# Side-chain replacements in a nanobody against an Rlu family pseudouridine synthase

The target is a gammaproteobacterial Rlu family pseudouridine synthase (TIGR01621), or possibly one domain of it.

Target sequence: MYKIVFDEDDFLVIAKSANVHFHSQDGSAGVMASLEQDLGIKLYSVHRLDSLTSGLLLFAKSSRVAAEFTELFTQHKIQKYYVALAKGKPKKKQGWVVGDMAKSRRSMYKLLRTTENPALTQFFSQSVAEGLRLYLLKPLSGKTHQLRVALASIGVPILGDKLYGGAESDRGYLHAFSLSFSFRGKDYRYLNYPSQGEEFTAADTIKQLQIWSEPEKLGWPKRK

Starting nanobody, numbered sequentially along the chain: EVQLVESGGRLVRTGGSLRLSCAASGLTSSNKGISWFRQAPGKEREVVADIDFINGKTWHADFVKGRFTISRDNAKNTVYLQMNSLKPEDTAVYYCARLDLNVNIAVLHWGQGTQVTVSS

Backbone model:
Amino acid sequence: MYKIVFDEDDFLVIAKSANVHFHSQDGSAGVMASLEQDLGIKLYSVHRLDSLTSGLLLFAKSSRVAAEFTELFTQHKIQKYYVALAKGKPKKKQGWVVGDMAKSRRSMYKLLRTTENPALTQFFSQSVAEGLRLYLLKPLSGKTHQLRVALASIGVPILGDKLYGGAESDRGYLHAFSLSFSFRGKDYRYLNYPSQGEEFTAADTIKQLQIWSEPEKLGWPKRK
Amino acid sequence: EVQLVESGGRLVRTGGSLRLSCAASGLTSSNKGISWFRQAPGKEREVVADIDFINGKTWHADFVKGRFTISRDNAKNTVYLQMNSLKPEDTAVYYCARLDLNVNIAVLHWGQGTQVTVSS
């Protein structure tokens, strides 16, 4: 269900398994409830991952720390990077996906042409096999399904993401890869390679992930 | 609907005392705590004190420990910051912030701020 990456006095970093719910639902314990039970402590959610998404997830251990992290998120001082796989040729191989998001049908979300409070995603990509492309995603907002909608909107729904029309696979191929921030004068950087899914563990994909192991050092495109 | 109204900020001398109030209405089960932050000119906001509604504990930053005390009056839905032994470096706008944790997002709701000025 999860693996503990770092257990600090004030916060906890885990790697969530794919296909694990964040909140408990339908009689099944979510990752947060399971963590609280296993560790015997109360946790404070400051961000979340979709059920299909694996990788880095941050919890606060008090309301004070949760407030501090929430302010850091609001000020864009927590850097997050995701990786995804998708089949096919995207409408563009790097750049920005920008637009307001609205709820659609069947628990889906859609990207609008308006930009009053937009979802903002930057990305790079690289081919890693015939017909398969790896995406490095830098969200600058945290809307529900933002990254899934972003890739679908450029013609490449995430591999295994049935809801948005991704090709069938052994998992949905979205992973929270890197997380970094300063907290109380100390710098923290976490990196987690995906360990689930045949396509994430393929040699050429791992090689590309290693090339991107310091995503902050890439020449991220400026917004047009 | 949550509203936060700070009051009590004013000019005081070094070594003086103030009590700031944060009147909070419309609290729900999603409210997980109330914090005091401050922002001095040219600096980023920093947390000063917090009262945690889940574990019932208070917390104070090291730079105010022993001088400031956060407290709550449940009957009035009011959170206080008692500020003693004030120093010129305590000069800032003080904000009350309420933490809401819901299914999808963590959100801070901010009051308007109250100015505290400490003269030498």
């Amino acid at each position: 269900m999860y693996k503990i990456v770092f257990d600090e006095d004030d916060f906890l970093v885990i790697a969530k398994s794919a296909n694990v719910h964040f909140h408990s639902q339908d009689g099944s314990a979510g990752v947060m409830a399971s963590l609280e039970q296993d560790l015997g402590i109360k946790l404070y959610s400051v961000h979340r991952l979709d059920s299909l998404t694996s990788g880095l997830l941050l919890f606060a251990k008090s309301s004070r720390v949760a407030a501090e992290f929430t302010e850091l998120f609001t000020q864009h001082k927590i850097q997050k990077y995701y990786v995804a796989l998708a089949k096919g040729k995207p409408k563009k191989k790097q750049g920005w996906v920008v637009g307001d998001m609205a709820k659609s049908r069947r628990s889906m979300y859609k990207l609008l042409r308006t930009t009053e409070n937009p979802a903002l995603t930057q990305f790079f990509s690289q081919s890693v096999a015939e017909g398969l492309r790896l995406y490095l995603l830098k969200p600058l907002s945290g809307k529900t399904h933002q990254l899934r909608v972003a890739l679908a909107s450029i013609g490449v729904p995430i591999l295994g993401d049935k809801l948005y029309g991704g090709a069938e696979s052994d998992r949905g191929y979205l992973h929270a890869f890197s997380l970094s921030f300063s907290f109380r004068g100390k710098d923290y950087r976490y990196l987690n390679y995906p360990s689930q899914g045949e396509e994430f563990t393929a040699a050429d994909t791992i090689k590309q992930l290693q090339i991107w192991s310091e995503p902050e050092k890439l020449g991220w495109p400026k917004r047009k | 609907e949550v509203q936060l109204v700070e009051s009590g900020g004013r000019l005081v001398r070094t070594g003086g005392s103030l009590r700031l109030s944060c009147a909070a209405s419309g609290l729900t089960s999603s409210n997980k705590g109330i914090s005091w932050f401050r922002q001095a000119p040219g600096k980023e906001r920093e947390v000063v004190a917090d009262i945690d509604f889940i574990n019932g504990k208070t917390w104070h930053a090291d730079f105010v420990k022993g001088r400031f005390t956060i407290s709550r009056d449940n009957a009035k839905n009011t959170v206080y910051l008692q500020m003693n032994s004030l120093k010129p470096e305590d000069t800032a706008v003080y904000y009350c912030a309420r933490l809401d944790l819901n299914v999808n997002i963590a959100v801070l709701h901010w009051g308007q701020g109250t100015q505290v000025t400490v003269s030498s």

Every statement about binding comes from a prediction, and structures and outcomes alike are computed rather than measured.

1. The first candidate makes two replacements in the binder's CDR3, V103D and L108Y. Computed binding goes down sharply. V103 only grazes target R48, whereas L108 lies against A67, T70 and E71 on a target helix. The candidate has no reliable bound structure, so the new charge, the larger ring or both could be responsible. The starting design remains the running best.

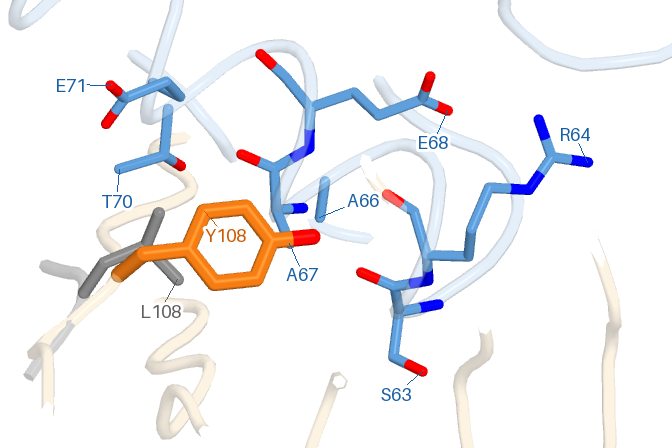
L108Y overlaid on the earlier pose near target A67, T70 and E71, with the old side chain gray, the new one orange and target residues blue. Only one of the repeated predictions is pictured each time, with dashes for its possible hydrogen bonds; the text goes by what most predictions agree on, which may be fewer bonds.

2. I54F in CDR2 is paired with L101Q in CDR3, and predicted binding is improved. F54 keeps the isoleucine's contact with target K42 but gives up the one with Y44. Q101 still rests on target Y44 and also reaches S45, hydrogen bonding to its backbone as a leucine side chain cannot. That bond may help, although neither replacement is tested alone. Both enter the running best.

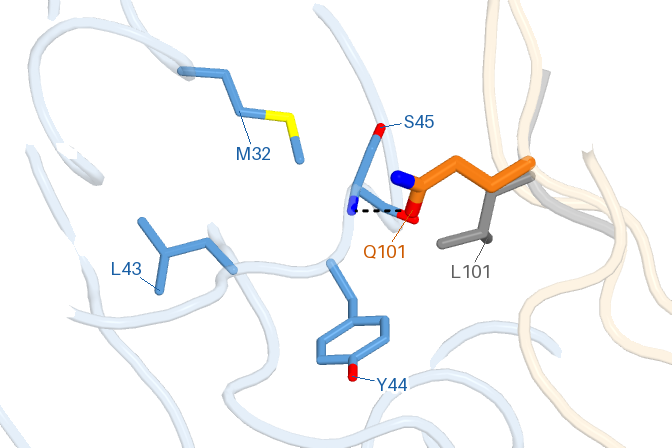
L101Q beside target Y44 and S45.

3. D50W and F54Q, both in CDR2, are computed to be strongly unfavorable together. Binder D50 hydrogen bonds to target S63 and fits against S63 and R64, while F54 touches target K42. The candidate cannot be placed with confidence. Tryptophan may be too large for the aspartate's site, but F54Q could contribute too.

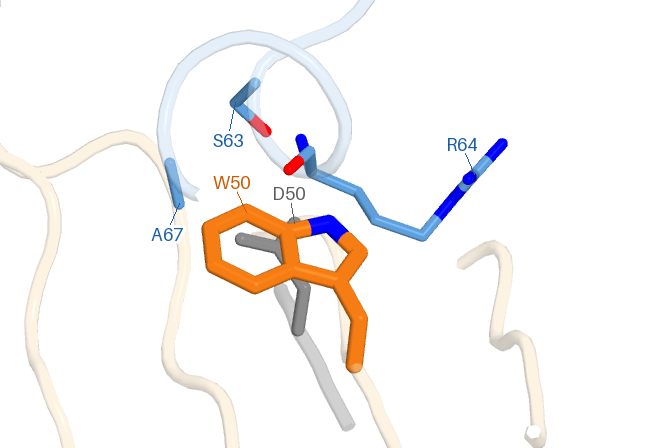
D50W with target S63, R64 and A67.

4. With D50Q alone, predicted binding is greatly reduced, and no dependable pose emerges. Glutamine can form hydrogen bonds, but it is longer than aspartate and neutral. The site beside target S63 and R64 may need the shorter reach, the negative charge near the arginine, or both.

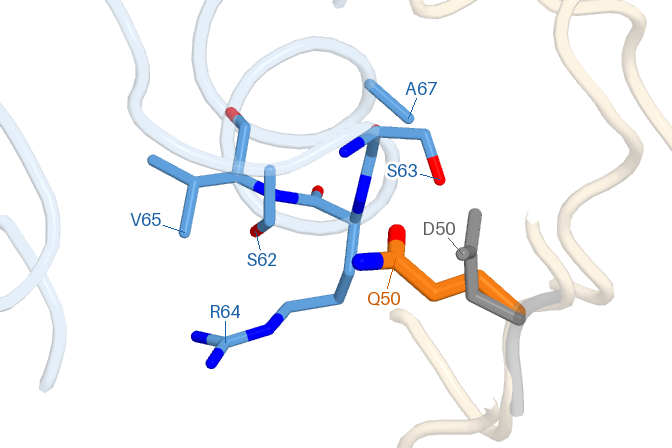
D50Q overlaid on the earlier pose near target S63 and R64.

5. The next candidate carries D50L. Computed binding goes down steeply. Leucine is close to aspartate in size and branching, yet its side chain cannot hydrogen bond to target S63. The pose is again uncertain, which suggests that filling the space is insufficient. The running best keeps D50.

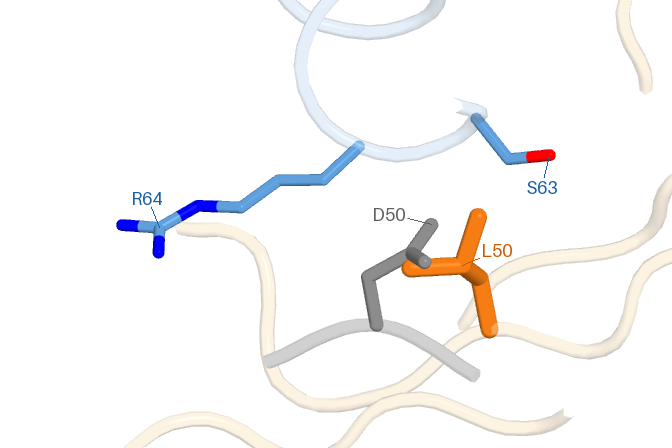
D50L beside target S63 and R64.

6. Combining G33S in CDR1 with F54Y leaves predicted binding essentially unchanged. Serine, like glycine, only brushes target S63, and tyrosine meets target K42 as phenylalanine does. Elsewhere, binder K32 loses its contact with target Y44, D52 its hydrogen bond to the backbone of target S63, and L99 its packing against that serine. The contacts do not explain why these losses cost so little. Neither replacement is kept.

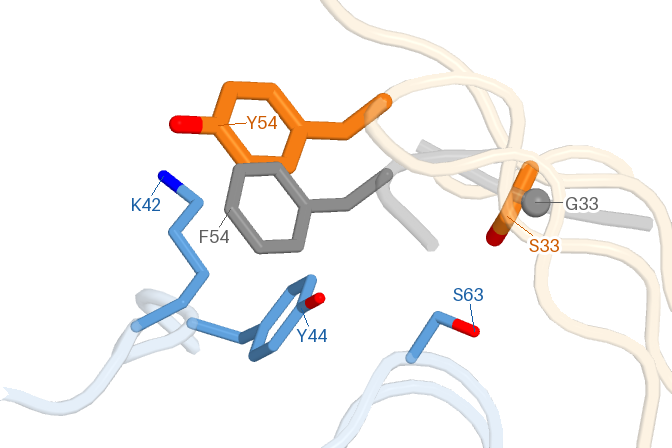
F54Y and G33S with target K42, Y44 and S63.

7. G33H is tried with I105S in CDR3, and the pair is computed to be highly unfavorable. The original residues make only glancing contacts, G33 with target S63 and I105 with target S45 and R48. Histidine might crowd the interface, or serine might remove hydrophobic support from the loop, but without a credible pose the cause stays open.

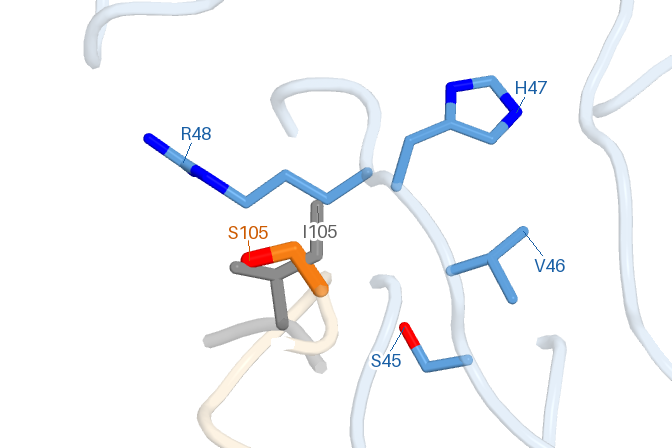
I105S near target S45, V46, H47 and R48.

8. The single CDR2 replacement D52N sends computed binding far down. D52 hydrogen bonds to target Y44 and to both the side chain and backbone of target S63. Asparagine has almost the same shape, yet gives no trustworthy pose. This network probably depends on the charged carboxylate and its two accepting oxygens.

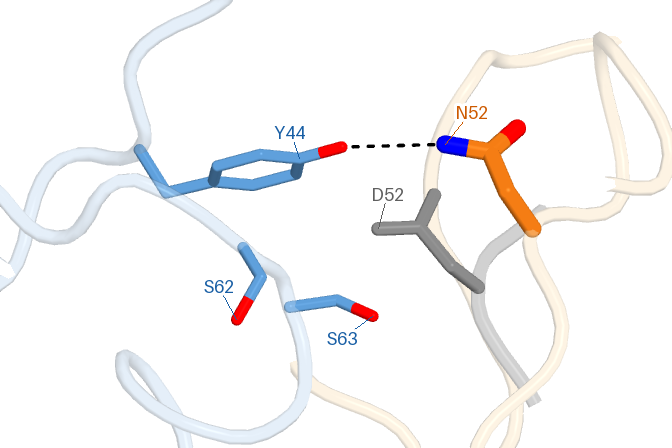
D52N among target Y44, S62 and S63.

9. L108Y now appears by itself. Predicted binding is greatly reduced, so this replacement is damaging even without V103D. Leucine fits against target A67, T70 and E71, while the tyrosine candidate finds no convincing placement. A long, rigid ring plausibly cannot be accommodated against this helix.

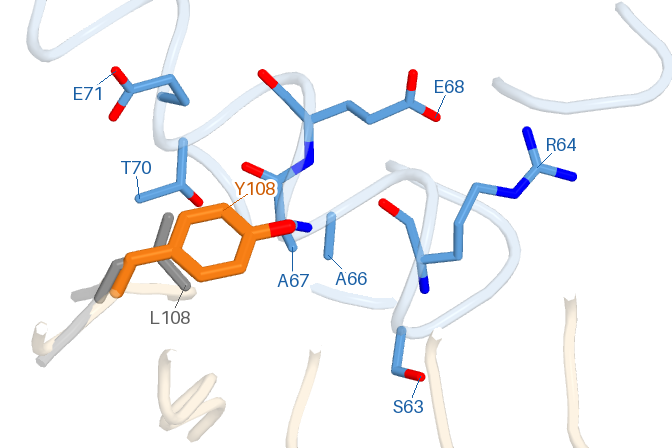
L108Y overlaid on the earlier pose beside target A67, T70 and E71.

10. With K32L in CDR1, computed binding goes up. K32 leans on target Y44 but holds its positive charge near target K42. Leucine preserves the tyrosine contact and presumably relieves the repulsion. CDR3 contacts change too: the N104 backbone gains a hydrogen bond to target H23, and the A106 backbone gains one to the backbone of target S45. Meanwhile, binder Q101 loses its packing against target Y44 and its bond to S45. This candidate becomes the running best.

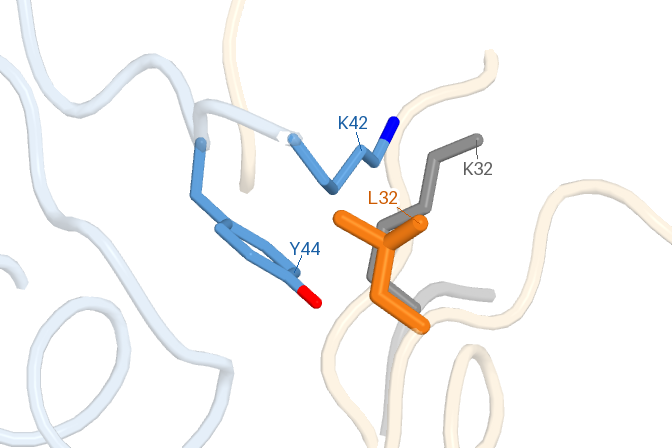
K32L beside target K42 and Y44.

11. D52S together with Q101H is computed to be very unfavorable, and the bound arrangement is unresolved. Binder Q101 by now only skims target S45, whereas D52 retains its bonds to target Y44 and S63. A serine too short to maintain that network is the likelier cause, though the histidine cannot be excluded.

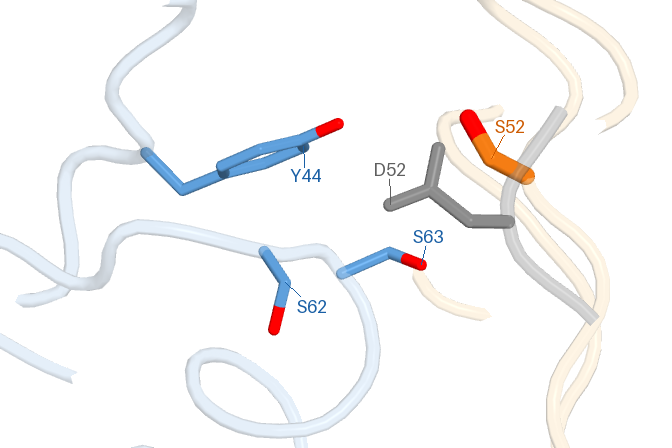
D52S with target Y44, S62 and S63.

12. This candidate combines L32T with L99I in CDR3. Predicted binding is much reduced, with no reliable pose. Binder L32 sits against target Y44, and L99 against target S63 and A66. Both new residues branch next to the backbone, which may disturb the fit, and threonine also offers less hydrophobic surface. Their effects cannot be separated.

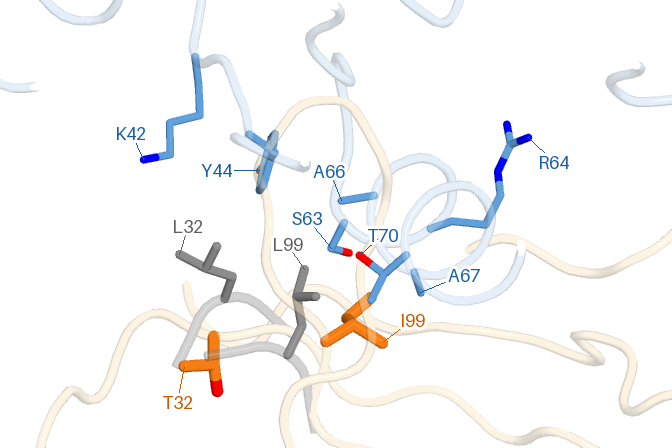
L99I and L32T overlaid on the earlier pose near target Y44, S63 and A66.

13. For D52I, computed binding goes down by a wide margin. Isoleucine's side chain can supply none of the hydrogen bonds to target Y44 and S63, and the complex is no longer modelled confidently. Like the asparagine and serine candidates, this one points to a need for aspartate.

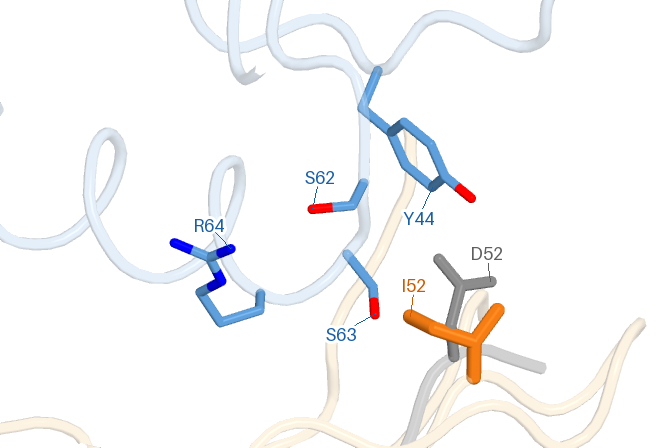
D52I overlaid on the earlier pose near target Y44 and S63.

14. Q101L, which restores the starting residue, is joined by V107A in CDR3. Predicted binding is improved. Leucine, like glutamine, has only a light contact with target S45, and A107 just reaches target T70, where valine has no steady contact. The clearer gains lie nearby: binder L99 adds packing against target A67, and the N104 backbone adds a hydrogen bond to target S45. The loop may settle more closely, though neither replacement can be credited alone. Both pass into the running best.

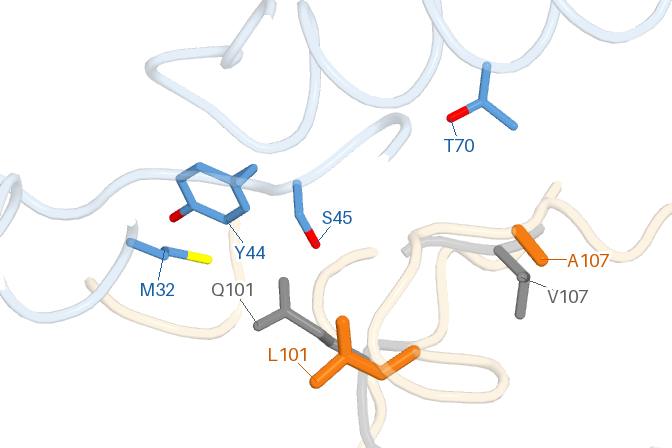
Q101L and V107A with target Y44, S45 and T70.

15. Pairing D50L with F54D is computed to be strongly unfavorable and yields no dependable pose. D50L, already harmful alone, removes the side chain that bonds to target S63. An aspartate at binder position 54 could in principle attract target K42 in place of the ring's packing, but it does not rescue this candidate.

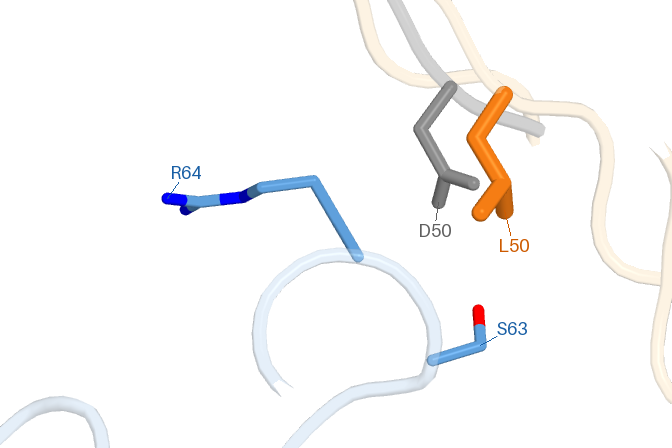
D50L near target S63 and R64.

Candidate 14 is the best overall. It differs from the start by K32L, I54F and V107A, and its predicted binding is greatly improved, although its interface is modelled with only moderate confidence.

Final sequence: EVQLVESGGRLVRTGGSLRLSCAASGLTSSNLGISWFRQAPGKEREVVADIDFFNGKTWHADFVKGRFTISRDNAKNTVYLQMNSLKPEDTAVYYCARLDLNVNIAALHWGQGTQVTVSS

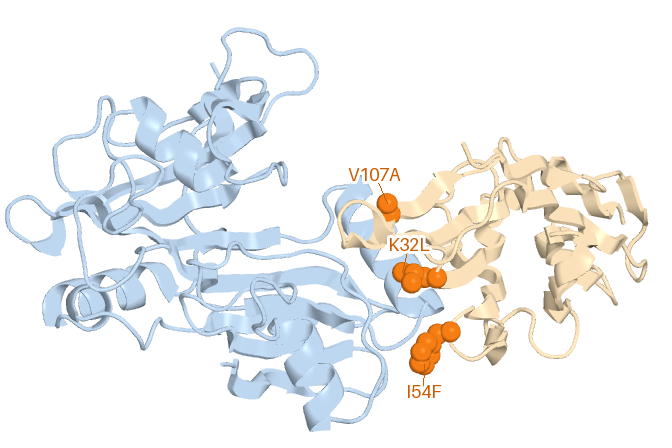
The whole final complex, with the target pale blue, the binder pale orange and side chains that differ from the start as orange spheres.

Against this target, the predictions favor aspartates at binder positions 50 and 52, hydrogen bonding around target Y44, S63 and R64. Hydrophobic binder residues surround them: L32 on target Y44, F54 on K42 (where tyrosine seems tolerated), and L99 and L108 on the helix spanning target S63 to T70. In CDR3, the backbones of N104 and A106 bond to the target loops at H23 and S45, I105 lies against target F22 and V46 to R48, and L101 with A107 is favored as a pair. Binder F37, V47 and W59 add packing, and E44 and R45 form salt bridges with target K77 and E71, though these positions are not varied. The predictions argue against giving up either aspartate, even for an amide, placing a positive charge at position 32 near target K42, or putting tyrosine at position 108.